The binder covers a helical surface of RecX, a regulatory protein from Bacteroidia, where aromatic and aliphatic side chains lie among charged ones. All structures and outcomes here come from computation rather than measurement.

Target: MNEARDRALRKAKNLCAKSEKCAKDIKEKLRQWEIPIEFYEEIIEALYAGKFLDDLRYAESYVHDKIYLSKWGKQKVAFSLRSKDIADVTIQQALQEIDSERYEKGLLELLQKKEKSVKAKSVYEKKAKLIRFGVSRGFSMSEIDKILNEIV

Starting nanobody: QVQLVESGGGLVQAGGSLRLSCAASGFISNILVEHWYRQAPGKEREWVAAILVLGRDTHYADSVKGRFTISRDNAKNTVYLQMNSLKPEDTAVYYCNVERIRNFGSEEHYWGQGTQVTVSA

The two are predicted to dock like this:
Amino acid sequence: MNEARDRALRKAKNLCAKSEKCAKDIKEKLRQWEIPIEFYEEIIEALYAGKFLDDLRYAESYVHDKIYLSKWGKQKVAFSLRSKDIADVTIQQALQEIDSERYEKGLLELLQKKEKSVKAKSVYEKKAKLIRFGVSRGFSMSEIDKILNEIV
Amino acid sequence: QVQLVESGGGLVQAGGSLRLSCAASGFISNILVEHWYRQAPGKEREWVAAILVLGRDTHYADSVKGRFTISRDNAKNTVYLQMNSLKPEDTAVYYCNVERIRNFGSEEHYWGQGTQVTVSA
């Protein structure tokens, strides 16, 4: 085993211990550490075998943070996890664990706060700006429709 | 490419009424607003009315308030413009426009080819 590879594996384990990582995060660190690409697969395999990486555990942590703390819609979270090479089945499994009442309340509070700062000349313009904002945060039109009546 | 098709235009005497319809040739997701515009000969295209698909809120140009009503039939996925108390100055080609939101907030517009409305004195 190459000493540079062994050092990289130890550093990667330490990073995973501090917070959840996906394989793409680790590959980027390996690139930054100038580790030869031929070692990437065996380092990643060792991290999975040792349970330092787990895609479902990563996705669950990511979903919890982005949905509940950052107030992202499910579409934005799913898009972001796909860009991290997390499989769709894993993404959907993590999203199914979200409490729908808490999710909807978070959207309502987000749009109520936005309403206070939006400048609009009419109810029409205000609703248009709120809908556009909700979609930009990753919420679907149907999710926004469900709560829009409670705002206006 | 999805096309909007307007219908219901024609010739009518001043004081009369027409109802315009606009339907899409295919599916359009995430529609925010549907508009009517008009363009008289030798003039720039002007906005006439809008309806927000969610909540059904409407907005009108001052020149048509109280005379025109925009509405939407969600089951038919069709937008209408009811035009009452028509005046010769309402003579124009009327265009349907659909504004949709792409994922994460960018906008896209679809235009119809228009329907002629002529109001005689």
């Amino acid at each position: 085993m190459n000493e540079a590879r062994d050092r990289a594996l130890r550093k990667a384990k330490n990073l995973c211990a501090k917070s959840e990582k996906c394989a793409k995060d680790i590959k980027e660190k390996l690139r930054q550490w100038e580790i030869p690409i031929e070692f990437y697969e065996e380092i990643i395999e060792a991290l999975y075998a040792g349970k330092f990486l787990d895609d479902l555990r990563y996705a669950e942590s990511y979903v919890h943070d982005k949905i509940y703390l950052s107030k992202w819609g499910k579409q934005k979270v799913a898009f972001s996890l796909r860009s991290k090479d997390i499989a769709d089945v894993t993404i959907q499994q993590a999203l199914q664990e979200i409490d729908s009442e808490r999710y909807e309340k978070g959207l309502l509070e987000l749009l109520q706060k936005k309403e206070k700062s939006v400048k609009a000349k009419s109810v029409y313009e205000k609703k248009a700006k709120l809908i556009r904002f909700g979609v930009s945060r990753g919420f679907s039109m149907s999710e926004i429709d469900k709560i829009l009546n409670e705002i206006v | 490419q999805v096309q909007l098709v307007e219908s219901g235009g024609g010739l009518v005497q001043a004081g009369g009424s027409l109802r315009l319809s606009c339907a899409a040739s295919g599916f359009i997701s995430n529609i925010l607003v549907e508009h009517w515009y008009r363009q008289a000969p030798g003039k720039e295209r002007e906005w006439v009315a809008a309806i927000l698909v969610l909540g059904r809120d409407t907005h009108y140009a001052d020149s048509v308030k109280g005379r025109f009503t925009i509405s939407r039939d969600n089951a038919k996925n069709t937008v209408y413009l009811q035009m009452n108390s028509l005046k010769p100055e309402d003579t124009a080609v009327y265009y349907c426009n659909v504004e949709r939101i792409r994922n994460f907030g960018s906008e896209e517009h679809y235009w119809g080819q228009g329907t002629q409305v002529t109001v005689s004195a």

Numbering runs sequentially along each chain, without an antibody scheme. Substitutions are always in the binder, and each mutant is made from and compared with the reference, the best design so far.

Q: What happens to affinity when T58S/G105L is introduced?

A: Predicted affinity falls. Position 58 in CDR2 grazes target Y124 with either side chain. In CDR3, G105 brushes target V135 and S136, whereas leucine finds no lasting contact. The loop may need glycine's flexibility, though either substitution could be responsible.

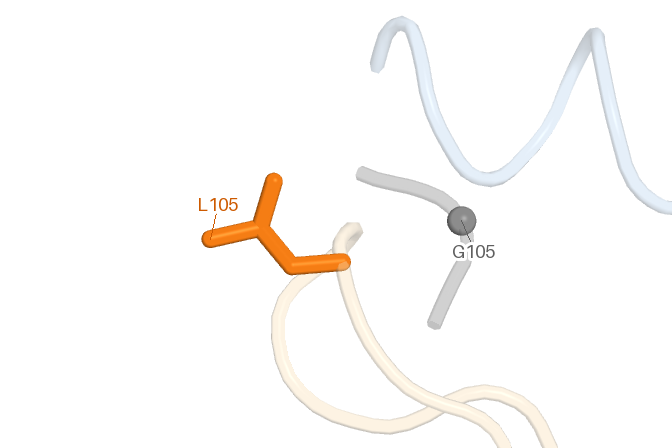
G105L, with the old binder laid onto the new pose and no target residue near enough to draw; close-ups show old side chains in gray, new ones in orange and target residues in blue. Here and below, any dashes link polar atoms that lie close in one sampled model; only those that persist from model to model count as bonds in the text.

Q: What consequence does L54F/D57Y/R102Q/G105P have for binding?

A: Modelled binding becomes much weaker, and the mutant cannot be placed reliably. In the reference, L54 in CDR2 lies against target I131, M141 and D145, while D57 rests on target Y124 and forms a salt bridge with K127. Tyrosine cannot supply that charge. R102 and G105 only skim the target, though proline could distort CDR3.

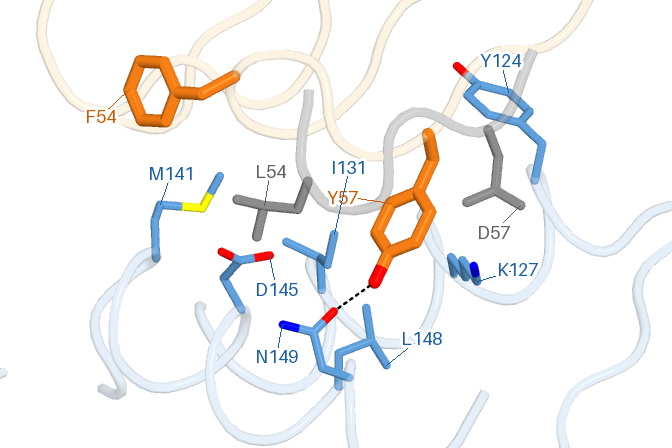
D57Y and L54F near target Y124, K127, I131, M141 and D145.

Q: Does I51L/L52I/G55A/F104T make this a weaker binder?

A: Yes, far weaker by prediction, with no dependable pose. I51 and G55 are marginal contacts, but L52 nestles among target Y124, K127, A128 and I131, and F104 in CDR3 meets target Q75, K76 and F79. Isoleucine's earlier branching may fit poorly, and threonine offers much less surface than phenylalanine.

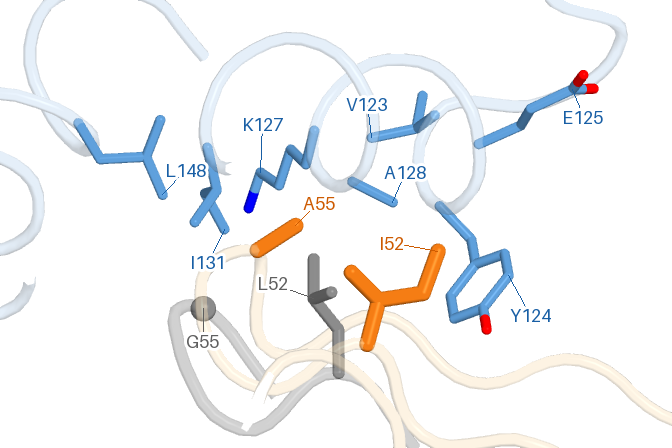
L52I and G55A laid onto the earlier pose, near target Y124, K127, A128 and I131.

Q: What is the predicted binding consequence of L52S?

A: Decline. It is a large one, and this substitution alone leaves the pose uncertain. Small, polar serine presumably cannot fill the space leucine occupies between target Y124, A128, I131 and the hydrocarbon stem of K127.

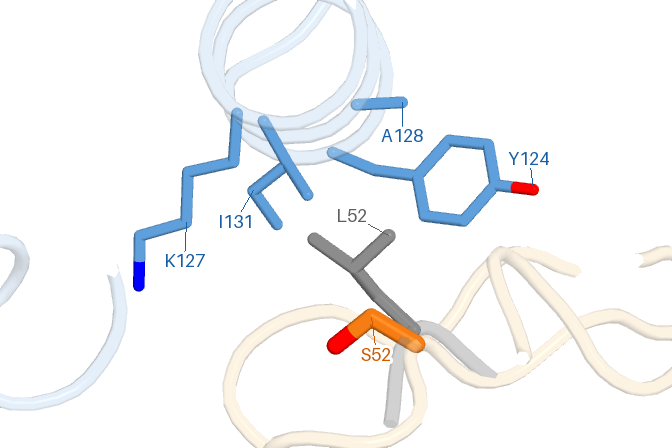
L52S laid onto the earlier pose, beside target Y124, K127, A128 and I131.

Q: How would V33K change the interaction?

A: It is expected to strengthen it, and this mutant becomes the reference. Like valine, the CDR1 lysine leans on target Y124, which its long stem may suit. Binder A50 loses its contact with that ring, but L32 gains target A128, and the G105 backbone forms a hydrogen bond with target R132. The benefit may therefore come partly from a resettled interface.

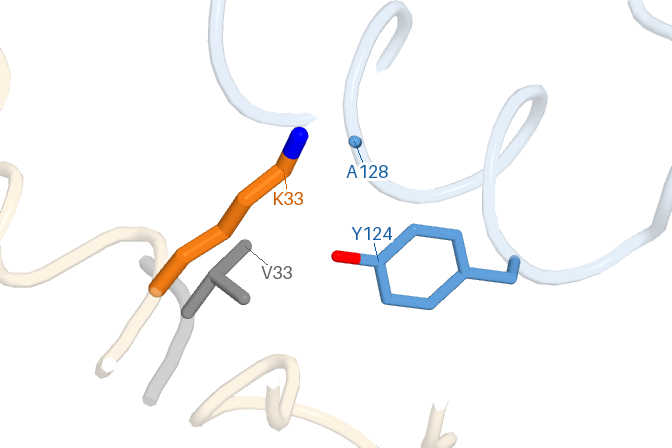
V33K beside target Y124 and A128.

Q: Does L52F/L54D improve affinity?

A: No, predicted affinity drops steeply, and no trustworthy pose emerges. Phenylalanine may crowd the space L52 fills beside target Y124 and A128. Aspartate brings a negative charge to where L54 touched the nonpolar I131 and M141 and the acidic D145 of the target.

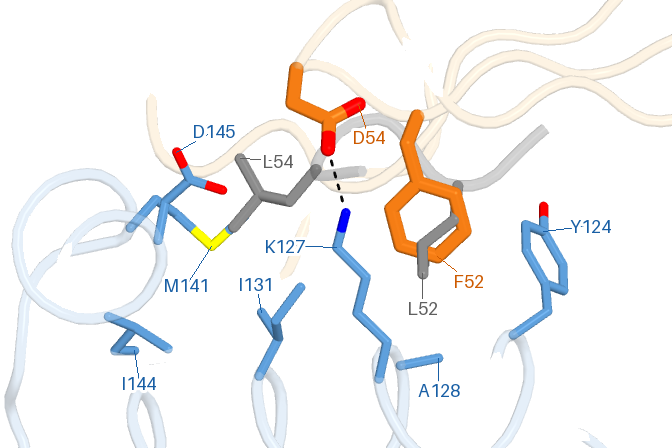
L52F and L54D near target Y124, A128, I131, M141 and D145.

Q: What happens to affinity with L32E?

A: Computed affinity falls sharply, and the binder's placement becomes unclear. L32 in CDR1 covers target A128 and I131. Burying a carboxylate against these nonpolar residues is probably costly, even with target R132 nearby.

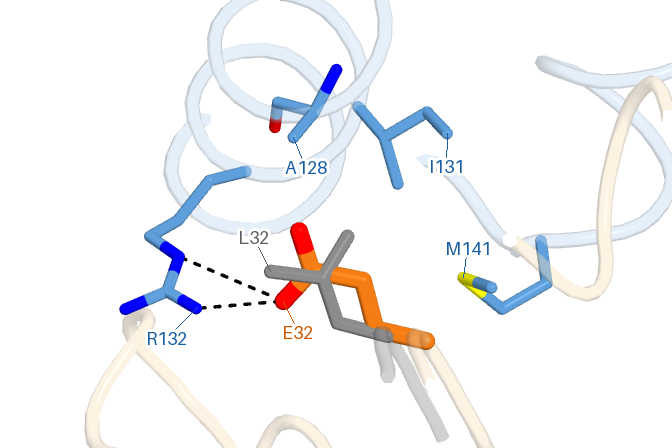
L32E near target A128, I131, R132 and M141.

Q: What does L52F/L54V do to binding?

A: Predicted binding becomes much weaker, again without a reliable pose. Both CDR2 positions stay hydrophobic, so that property alone seems insufficient. Phenylalanine may be too bulky beside target Y124, or valine too short to span target I131, M141 and D145.

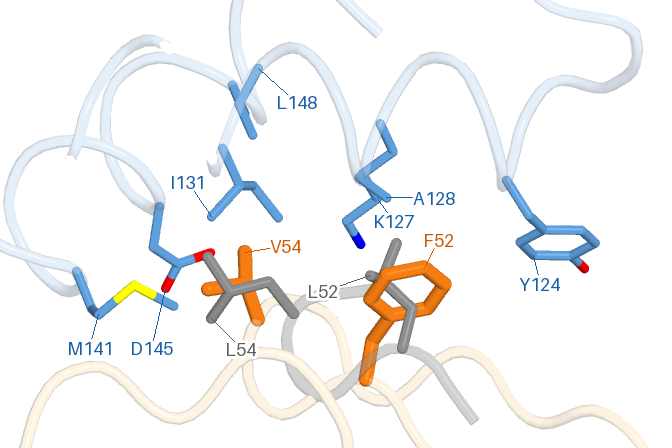
L54V and L52F near target Y124, A128, I131, M141 and D145.

Q: Is the L32W/E99Q mutant a weaker binder?

A: No, modelled binding is about the same, and the reference stays. Tryptophan keeps leucine's contacts with target A128 and I131 and extends to R132 and M141. Neutral Q99 in CDR3 gives up the salt bridge to target R132. Elsewhere, A50 replaces K33 against target Y124, F104 reaches target G138, and I101 leaves target I131. Gains and losses may cancel, or both substitutions may simply be tolerated.

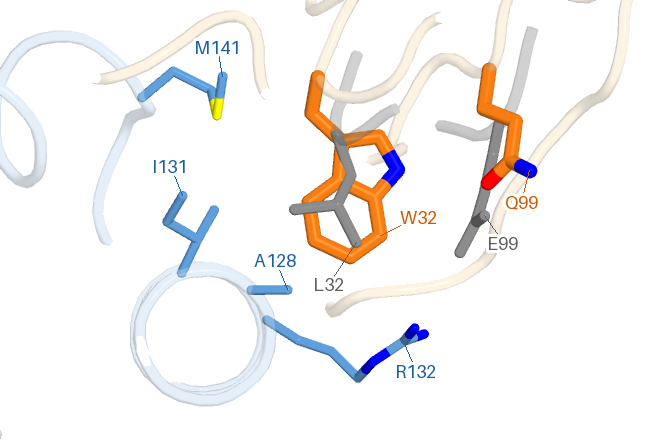
L32W and E99Q beside target A128, I131, R132 and M141.

Q: What verdict describes the expected effect of D57Q/F104R on binding?

A: Decline. The drop is large and the pose unresolved. Glutamine cannot form D57's salt bridge with target K127, and arginine puts a charge where F104 met the ring of target F79. Either could account for the result.

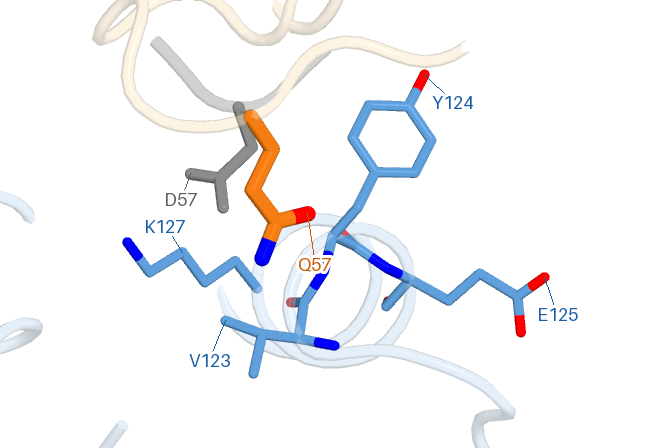
D57Q laid onto the earlier pose, near target Y124 and K127.

Q: How would I101L/E107S alter the interaction?

A: It is predicted to strengthen it, and both substitutions join the reference. Leucine keeps isoleucine's contacts with target R132 and V135 but leaves I131. Serine trades the salt bridge with target R132 for a hydrogen bond. The contacts do not explain the gain, though with binder E99 still present, the arginine may not need another acid.

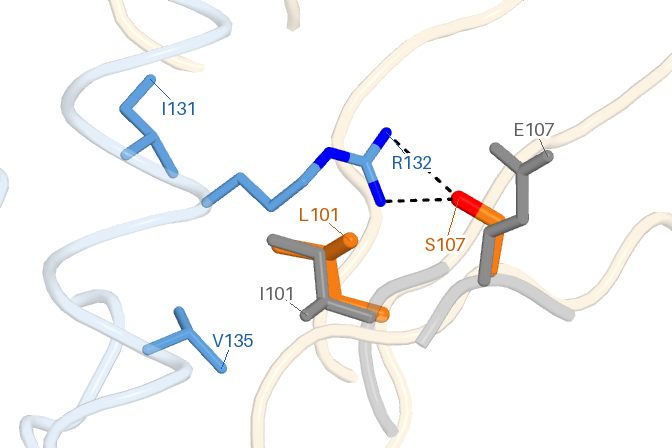
I101L and E107S beside target I131, R132 and V135.

Q: Does I31Y/D57E/H59F/F104I raise affinity?

A: No, computed affinity drops greatly, with no credible pose. I31 only grazes target M141, but H59 and D57 both touch target Y124, and F104 lies against target K76 and F79. Glutamate keeps the charge that pairs with target K127, yet its extra length might misplace it. The individual effects cannot be separated.

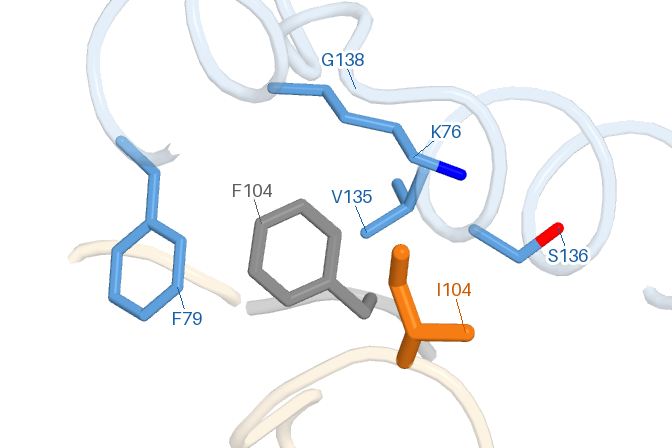
F104I laid onto the earlier pose, near target K76 and F79.

Q: What happens to affinity when R56G/R102N/N103M/S106E is introduced?

A: Predicted affinity rises, and the whole set enters the reference. Flexible, nonpolar M103 settles against target F79, where asparagine had no stable contact, while F104 lets go of target K76. Position 56 stays out of contact, and 102 and 106 still just skim target V135 and R132, respectively. The methionine is a plausible cause, but so is a less positive binder facing a basic target.

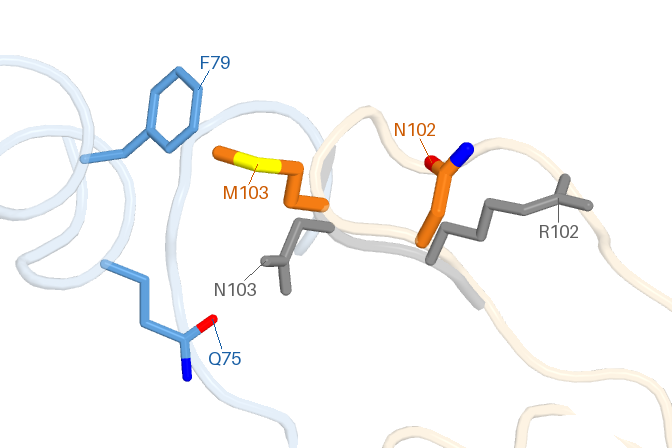
N103M and R102N near target Q75 and F79.

Q: What consequence does L32F/D57N/T58Y/S107N have?

A: Modelled binding becomes weaker. F32 adds target A128 and R132 to leucine's contact with I131, Y58 remains peripheral, and N107 still hydrogen-bonds to target R132. However, N57 reduces the salt bridge with target K127 to a hydrogen bond, and K33 loses a hydrogen bond it makes to target Y124 in the current reference. These polar losses may outweigh the added packing.

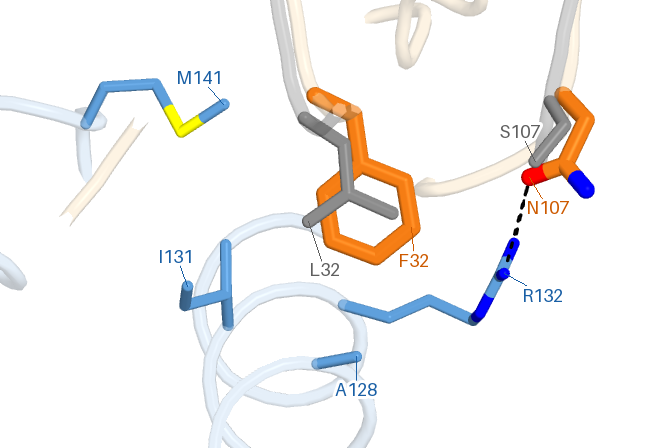
L32F and S107N beside target A128, I131 and R132.

Q: Does I31W/D57E/T58I/L101M weaken the binder?

A: Yes, greatly by prediction, and the pose is indeterminate. I31 and T58 sit at the interface's fringe, while L101 rests on target R132 and V135. D57E again features in a steep decline, which hints that reach matters opposite target K127, but it is never tested alone.

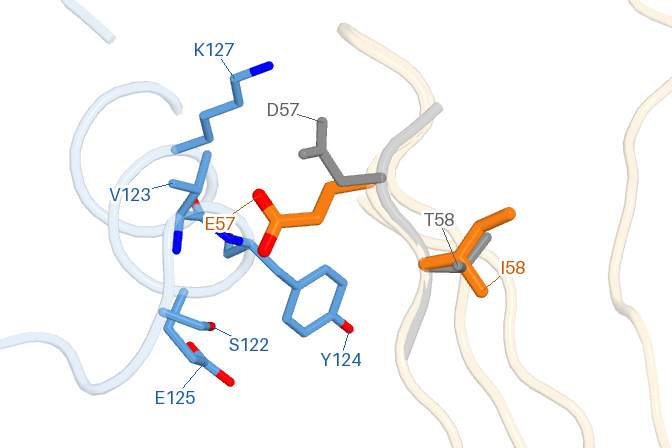
D57E and T58I laid onto the earlier pose, near target Y124 and K127.

Q: What is the computed binding consequence of N30S/T58I/N102A/S107G?

A: Decline. It is a large one. The shorter S30 in CDR1 loosens contact with target M141, while 58 and 102 remain marginal. Target R132 loses its hydrogen bonds from both position 107 and the G105 backbone. Binder K33 stops hydrogen-bonding to target Y124 and sits near the like charge of R132. M103 gains target Q75 and K76, which seems too little to offset the disruption around the arginine.

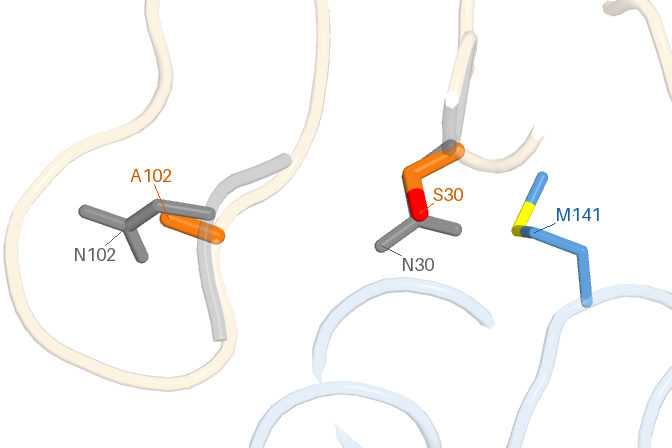
N30S and N102A near target M141.

Q: How would G105F change the interaction?

A: It is expected to weaken it greatly. Phenylalanine keeps the backbone hydrogen bond to target R132 and adds contact with V135 and S136, although K33 loses its hydrogen bond to target Y124. These contacts hardly explain so large a drop. Since the leucine and proline mutants also fared poorly, CDR3 may need a backbone shape that glycine adopts most easily.

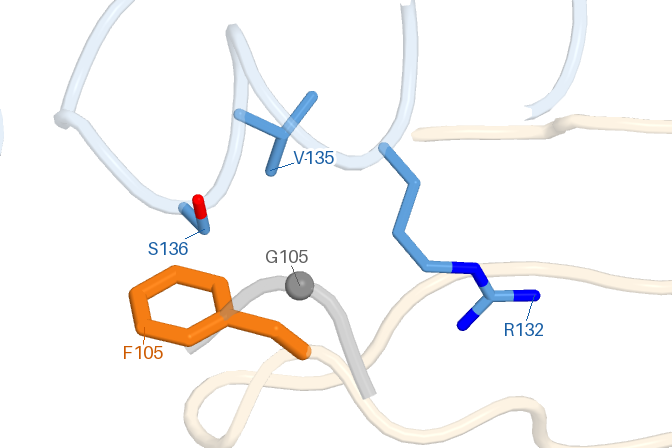
G105F beside target R132, V135 and S136.

The best design overall carries V33K/R56G/I101L/R102N/N103M/S106E/E107S. It has a confidently modelled interface and is predicted to bind far better than the starting nanobody.

Final nanobody: QVQLVESGGGLVQAGGSLRLSCAASGFISNILKEHWYRQAPGKEREWVAAILVLGGDTHYADSVKGRFTISRDNAKNTVYLQMNSLKPEDTAVYYCNVERLNMFGESEHYWGQGTQVTVSA

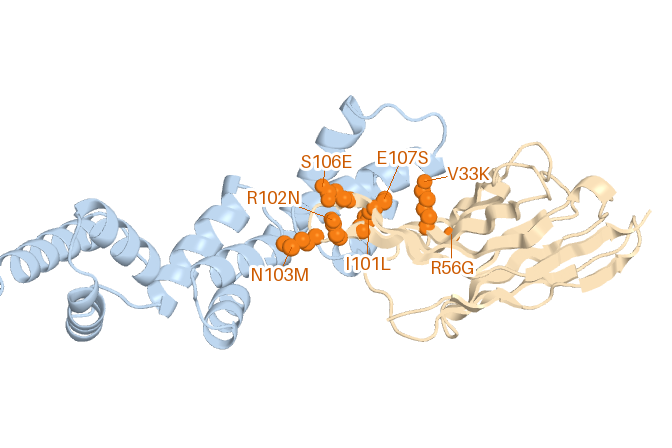
The final complex, with the target pale blue, the binder pale orange and side chains that differ from the start as orange spheres.

Against this target, the predictions favor hydrophobic cover around its I131, supplied by binder L32, L52 and L54, with N30 against target M141. Position 52 does best with leucine, and so perhaps does 54, which is never changed alone. Position 32 appears to have room for an aromatic ring. At the target's Y124 and K127, the favored partners are binder K33, H59 and the short, acidic D57. In CDR3, they are L101 against target R132 and V135, M103 against target F79, and E99, S107 and the G105 backbone as polar partners for R132.

The predictions argue against a small polar residue at 52, an acid at 32 and a bulky replacement for G105. They also suggest caution with D57 and F104, since every mutant that alters either fares worse, though always alongside other substitutions. Added contact alone does not assure better predicted binding.